# Mutating a minibinder against FlgN

The target is the FlgN protein from Sulfurihydrogenibium.

Target sequence: MGKKEIQDLFERLKDLLLVEKDLIVKAINDSQAVDQLNKVVEEKREVLLKLANYNPEDFKGFENMVREIQDLSKSNMILSQANLKFIESVFDSIFENASTYSTEGQIKKQSSSIINKKA

Starting binder sequence: MEKILERLAEILDDDDYNEFKRIIERFEKNGNFSEAVEYLKFRLKLYIYNKRLQYGPDAAEDVVEEVEEVIDELEELAEN

Modelled complex:
């Protein structure tokens, strides 16, 4: 029976998902964090392949760990999509402001001022 | 960068292609070449990650390999 191995594999998968969460946040402006994210995806795949060697009966007793892993995985997918949209928005903001100032001097300052007002 | 866009048009769906086209066009107007290459590499690697996450590494592998070739082409452009 591989109960200890299954426990270790699930703990590894959970650790990878926690590392992934931290890397998603860092990937906003860090290309090395993106490289590490791509490695984490491969490490998760390797763990899942090892878990696939077990029968469903072998997973009895791990229901809470499986649920936690599924929740972390879903949360990371949502976080990654939100992060991508933020990265896209920052890029648009930088070049919109530069284009406005460089193209016609100060014609668009009113629009930029209104958008940039805080709270 | 025209060769890069032609290759991406073959690989990416219209929405993703248009985003990368927009990135390249804005750098041509307002940035320098080195910054454009590094930012494009960053965005293409992020694209790869999100495809692997969304579809799984095995299902995404064909598109990932093609995008990795584009990243290699970008690195060659930066060396010249």
């Amino acid at each position: 029976m591989g109960k200890k191995e299954i426990q270790d594999l699930f703990e590894r998968l959970k650790d990878l998902l926690l590392v992934e969460k931290d890397l998603i946040v860092k990937a906003i402006n860090d290309s090395q964090a993106v490289d590490q994210l791509n490695k984490v995806v491969e490490e998760k795949r390797e763990v899942l392949l090892k878990l696939a060697n077990y029968n469903p009966e072998d997973f009895k007793g791990f229901e809470n760990m499986v649920r936690e892993i599924q929740d972390l995985s879903k949360s990371n997918m949502i976080l990654s999509q939100a992060n991508l949209k933020f990265i896209e928005s920052v890029f648009d903001s930088i070049f919109e402001n530069a284009s406005t100032y460089s193209t016609e001097g100060q014609i668009k300052k009113q629009s930029s001022s209104i958008i940039n007002k805080k709270a | 960068m025209e060769k890069i866009l032609e290759r991406l048009a073959e690989i990416l769906d219209d929405d993703d292609y248009n985003e990368f086209k927009r990135i390249i066009e804005r750098f041509e107007k307002n940035g320098n070449f080195s910054e454009a290459v590094e930012y494009l590499k960053f965005r293409l690697k992020l694209y790869i990650y999100n495809k692997r996450l969304q579809y799984g590494p095995d299902a995404a592998e064909d598109v990932v390999e093609e995008v990795e070739e584009v990243i290699d082409e970008l690195e060659e452009l930066a060396e010249n």

All structures and binding effects here are computed predictions, not experimental measurements.

## Trial 1: N30Y

Problem: Binder N30, in helix 2, rests against target F95. What happens when it becomes tyrosine?

Solution: The variant scores about level with the starting design, which remains the parent sequence. Y30 still meets F95, so an aromatic ring seems to add little here.

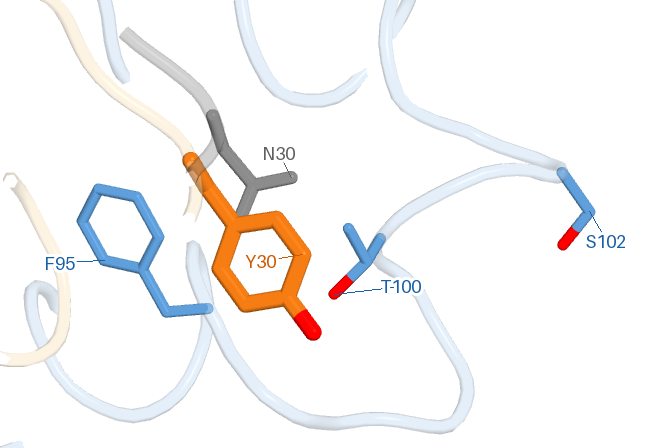
N30Y, with the old side chain gray, the new one orange, and target F95, T100 and S102 blue. Each close-up shows one of several predicted models, with close polar atoms joined by dashes; the description keeps to bonds found in a majority of the models.

## Trial 2: I48Y

Problem: Binder I48, in helix 3, only grazes target N38. How does tyrosine fare?

Solution: The mutation is predicted to be severely damaging. The binder cannot be placed reliably, so no contacts explain the drop; the larger ring may not fit.

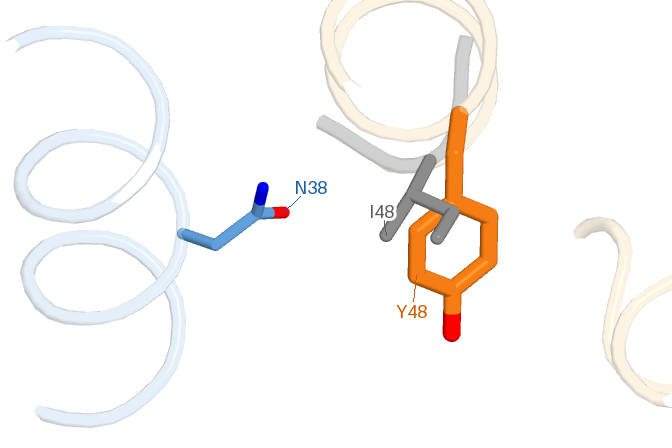
I48Y beside target N38.

## Trial 3: R52K

Problem: In helix 3, binder R52 hydrogen-bonds to target N38 and touches V41. What does lysine change?

Solution: R52K scores above the parent sequence and is carried forward. K52 keeps both contacts and adds a salt bridge to target E42, while several contacts shift elsewhere. The shorter side chain probably positions its positive charge better for that acid.

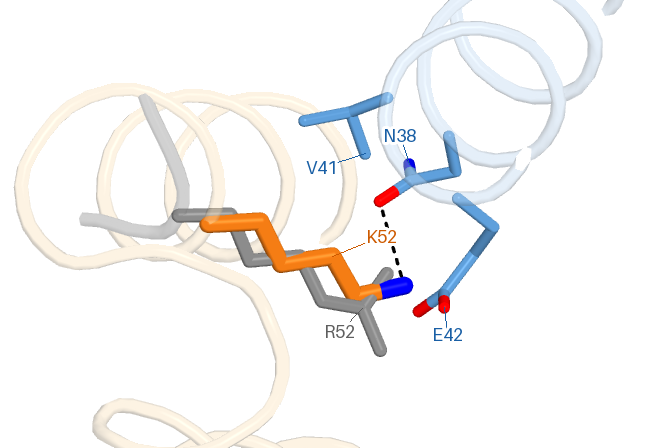
R52K with target N38, V41 and E42.

## Trial 4: N50Q

Problem: Binder N50, in helix 3, hydrogen-bonds to target S80. Does a longer amide matter?

Solution: The score hardly moves, and N50 stays. Q50 bonds to both the side chain and backbone of S80, but binder P57 loses target V41, possibly offsetting any gain.

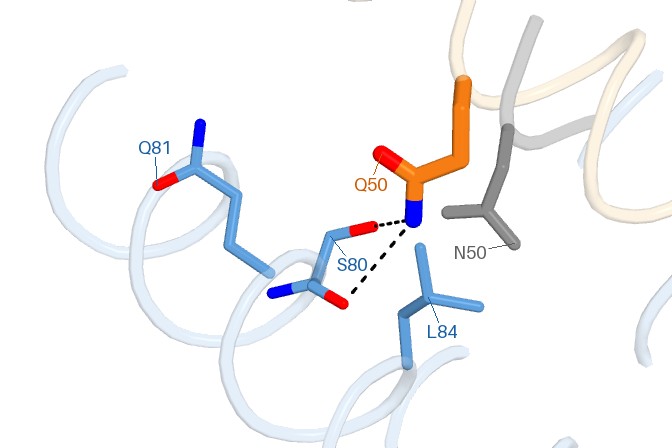
N50Q with target S80, Q81 and L84.

## Trial 5: K52Y

Problem: Binder K52 engages target N38, V41 and E42. What follows from putting tyrosine there?

Solution: The variant is far inferior by the score. Its placement is uncertain, but unlike lysine or arginine, a neutral, rigid ring probably cannot complement this polar, acidic patch.

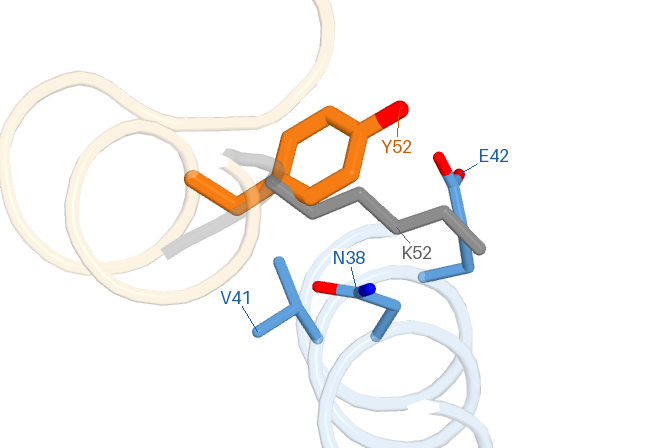
K52Y with target N38, V41 and E42.

## Trial 6: E19D

Problem: Binder E19, in helix 2, lies against the similarly charged target E88. What does shortening it to aspartate do?

Solution: The mutation is predicted to be tolerated, without gain, and is not kept. D19 remains near E88, so any repulsion presumably persists. Binder R22 also loses its salt bridge to target D92.

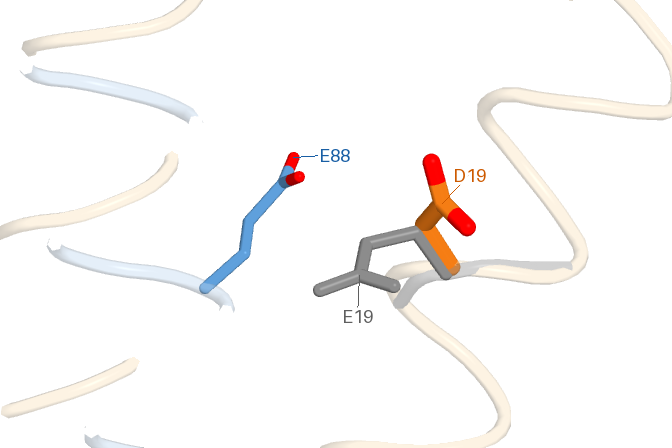
E19D near target E88, with the old binder overlaid on the new pose.

## Trial 7: Y49Q

Problem: Binder Y49, in helix 3, sits among target E20, L37, N38 and V41, with a hydrogen bond to E20 and a backbone-mediated one to N38. How does glutamine compare?

Solution: It scores far below the parent sequence, and no dependable binding arrangement emerges. Glutamine can form hydrogen bonds, but probably cannot replace the ring's broad contact with nonpolar L37 and V41.

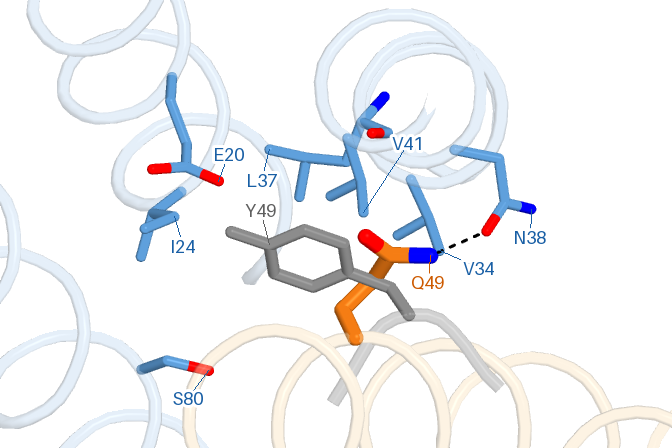
Y49Q amid target residues including E20, L37, N38 and V41.

## Trial 8: R43E

Problem: Binder R43, in helix 3, leans on target I87. What is the effect of reversing its charge?

Solution: The prediction is severe damage, with the complex too uncertain to interpret. R43 pairs with target E88 in the starting design, so repulsion between glutamates is a plausible cause.

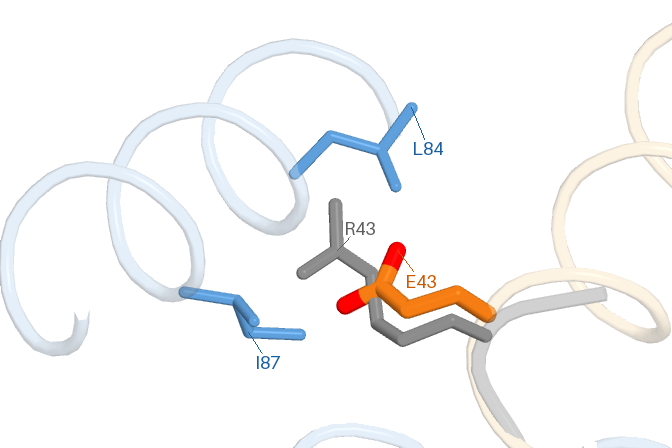
R43E near target L84 and I87, with the variant overlaid on the earlier pose.

## Trial 9: F42Y

Problem: Binder F42, in helix 3, contacts target A27, I28, N29, V34 and I87. What does adding a hydroxyl do?

Solution: F42Y is superior by the score and joins R52K in the parent sequence. Y42 hydrogen-bonds to the backbone of target A27 and I28 while touching S31, V34 and I87. The hydroxyl likely anchors a ring that still covers nonpolar surface.

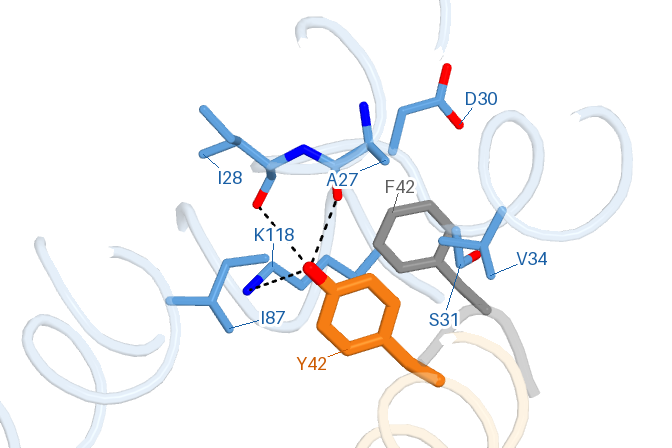
F42Y amid target residues including A27, I28, S31, V34 and I87.

## Trial 10: P57E

Problem: Binder P57, in a loop, touches target E42 and R45. How does glutamate fare?

Solution: It scores below the parent sequence. E57 touches target V41 and forms a salt bridge with R45, but the binder's K52 loses its bridge to E42, Y49 its backbone bond to N38, and D58 its packing against R45. Proline may hold the loop in a shape that supports these neighbors.

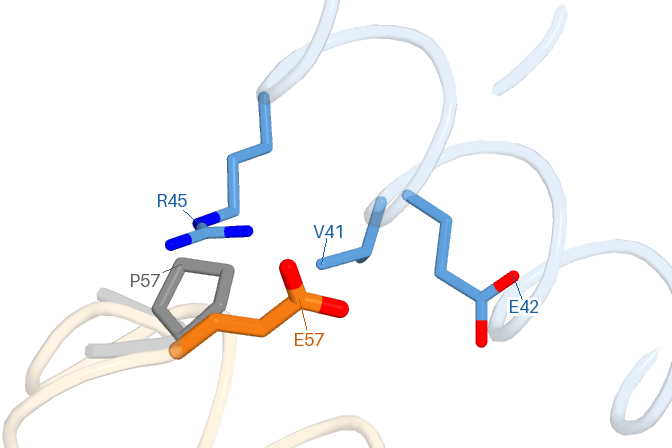
P57E with target V41, E42 and R45.

## Trial 11: N30Y

Problem: Binder N30 still touches target F95. What does tyrosine do with K52 and Y42 present?

Solution: Again the score is essentially unchanged, and N30 stays. Y30 reaches target F95 and I107, but binder F27 loses F95, suggesting a trade of contacts.

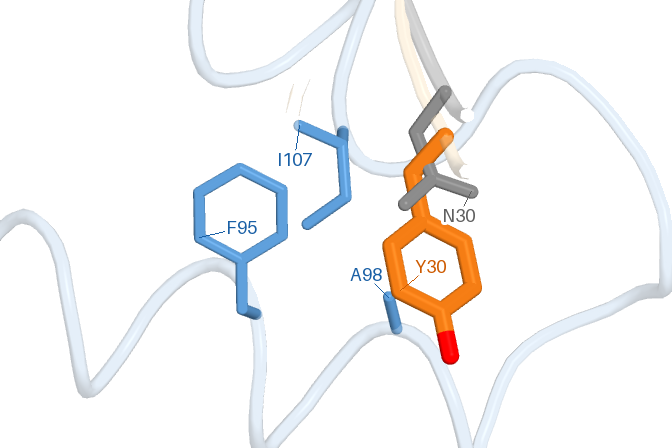
N30Y with target F95, A98 and I107.

## Trial 12: Q54F

Problem: Binder Q54, in helix 3, makes marginal contact with target M77. What comes of substituting phenylalanine?

Solution: The variant roughly ties with the parent sequence and is not adopted. F54 lies against target M77 and Q81, but this added contact apparently contributes little.

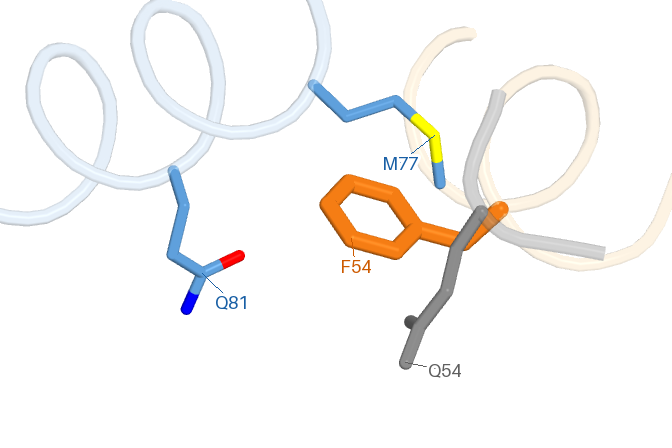
Q54F with target M77 and Q81.

## Trial 13: D58W

Problem: Binder D58, in helix 4, rests against target R45 and forms a salt bridge with it. How does tryptophan compare?

Solution: By the score, it is inferior. W58 still touches R45, but its bulk probably does not compensate for the lost charge pair.

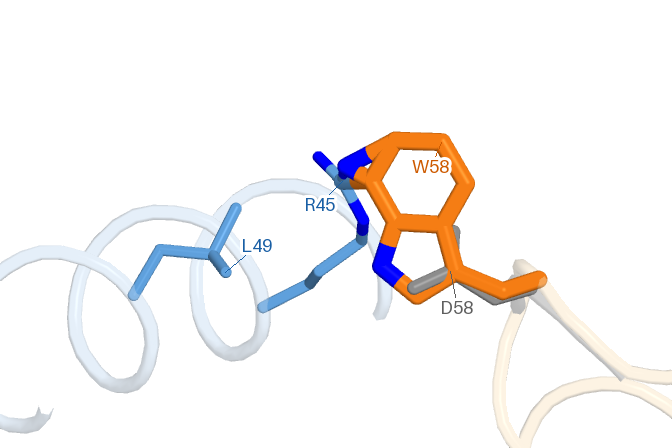
D58W with target R45 and L49.

## Trial 14: I23L

Problem: Binder I23, in helix 2, contacts target F91. What happens with its isomer, leucine?

Solution: The swap is predicted to be damaging. L23 still meets F91, while binder R43 loses the salt bridge to target E88 that it makes in this parent sequence. Different branching may shift the helices, though the local contacts do not explain the result.

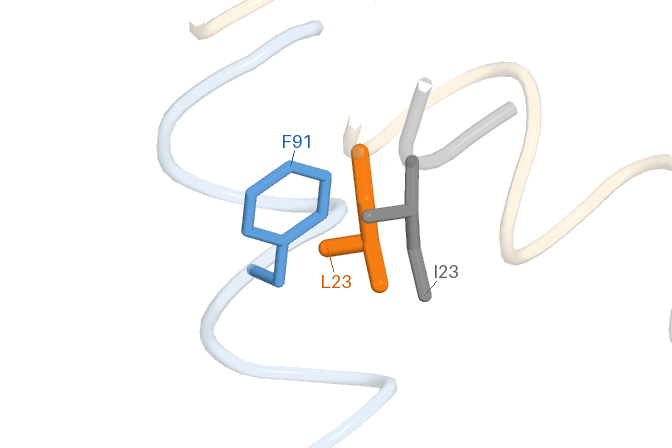
I23L beside target F91.

## Trial 15: R26K

Problem: Binder R26, in helix 2, lies along target F91 and F95 and forms a salt bridge with D92. What does lysine change?

Solution: The two score about equally, so R26 stays. K26 preserves all these contacts, presumably because it also has a long chain and a positive tip.

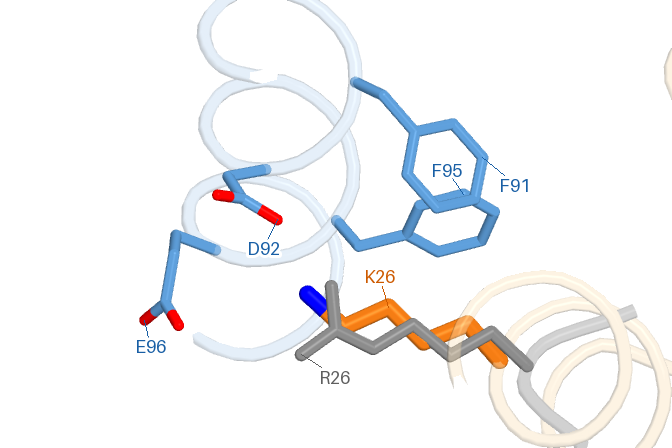
R26K with target F91, D92, F95 and E96.

## Trial 16: E19F

Problem: Binder E19 still abuts the acidic target E88. What does an uncharged phenylalanine do there?

Solution: E19F scores below the parent sequence. F19 removes the like-charge pairing and touches target E88 and F91, but binder F27 loses F91 and binder Y42 loses target I87. The new ring may crowd out more useful contacts.

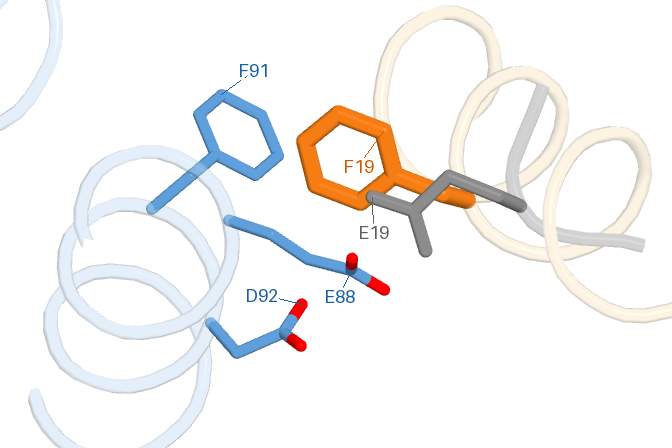
E19F with target E88, F91 and D92.

## Trial 17: R26Q

Problem: Binder R26 touches target F91 and F95 and pairs with D92. How does neutral glutamine fare?

Solution: It is predicted to be tolerated, with no advantage, and is not kept. Q26 contacts both rings without the salt bridge, suggesting that this charge pair is dispensable.

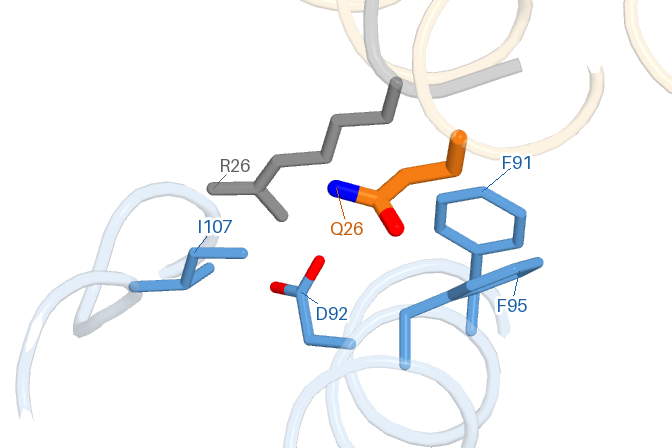
R26Q with target F91, D92, F95 and I107.

## What FlgN wants from a binder

The best design overall carries R52K and F42Y. It scores above the starting design, and its interface is predicted with confidence.

Final binder sequence: MEKILERLAEILDDDDYNEFKRIIERFEKNGNFSEAVEYLKYRLKLYIYNKKLQYGPDAAEDVVEEVEEVIDELEELAEN

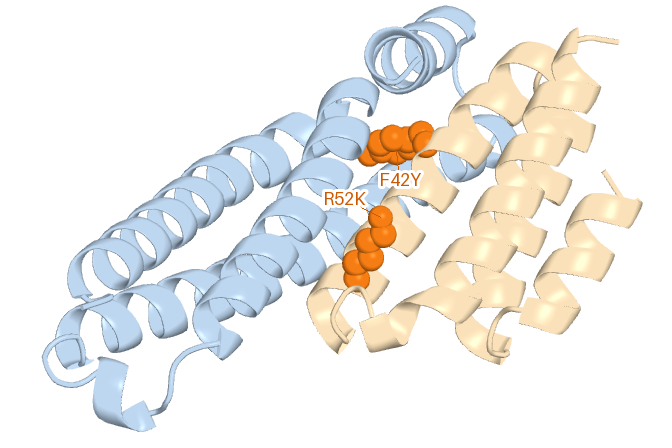
The final complex, with the target pale blue, the binder pale orange, and the changed side chains Y42 and K52 as orange spheres.

The predictions favor an interface centered on binder helix 3, with tyrosines at 42 and 49 that combine nonpolar contact with hydrogen bonds. They also favor complementary charges: binder K52 opposite target E42, binder R43 opposite target E88, and binder D58 opposite target R45. Helix 2 covers target F91 and F95, with isoleucine preferred to leucine at binder position 23, while position 26 accepts arginine, lysine or glutamine. The larger side chains tried at binder positions 30, 50 and 54 bring no predicted benefit.

In the binder, the predictions argue most strongly against tyrosine at 48 or 52, glutamine at 49 and glutamate at 43. They also disfavor tryptophan at 58, which gives up a salt bridge, and phenylalanine at 19 or glutamate at 57, whose new contacts come at the expense of existing ones.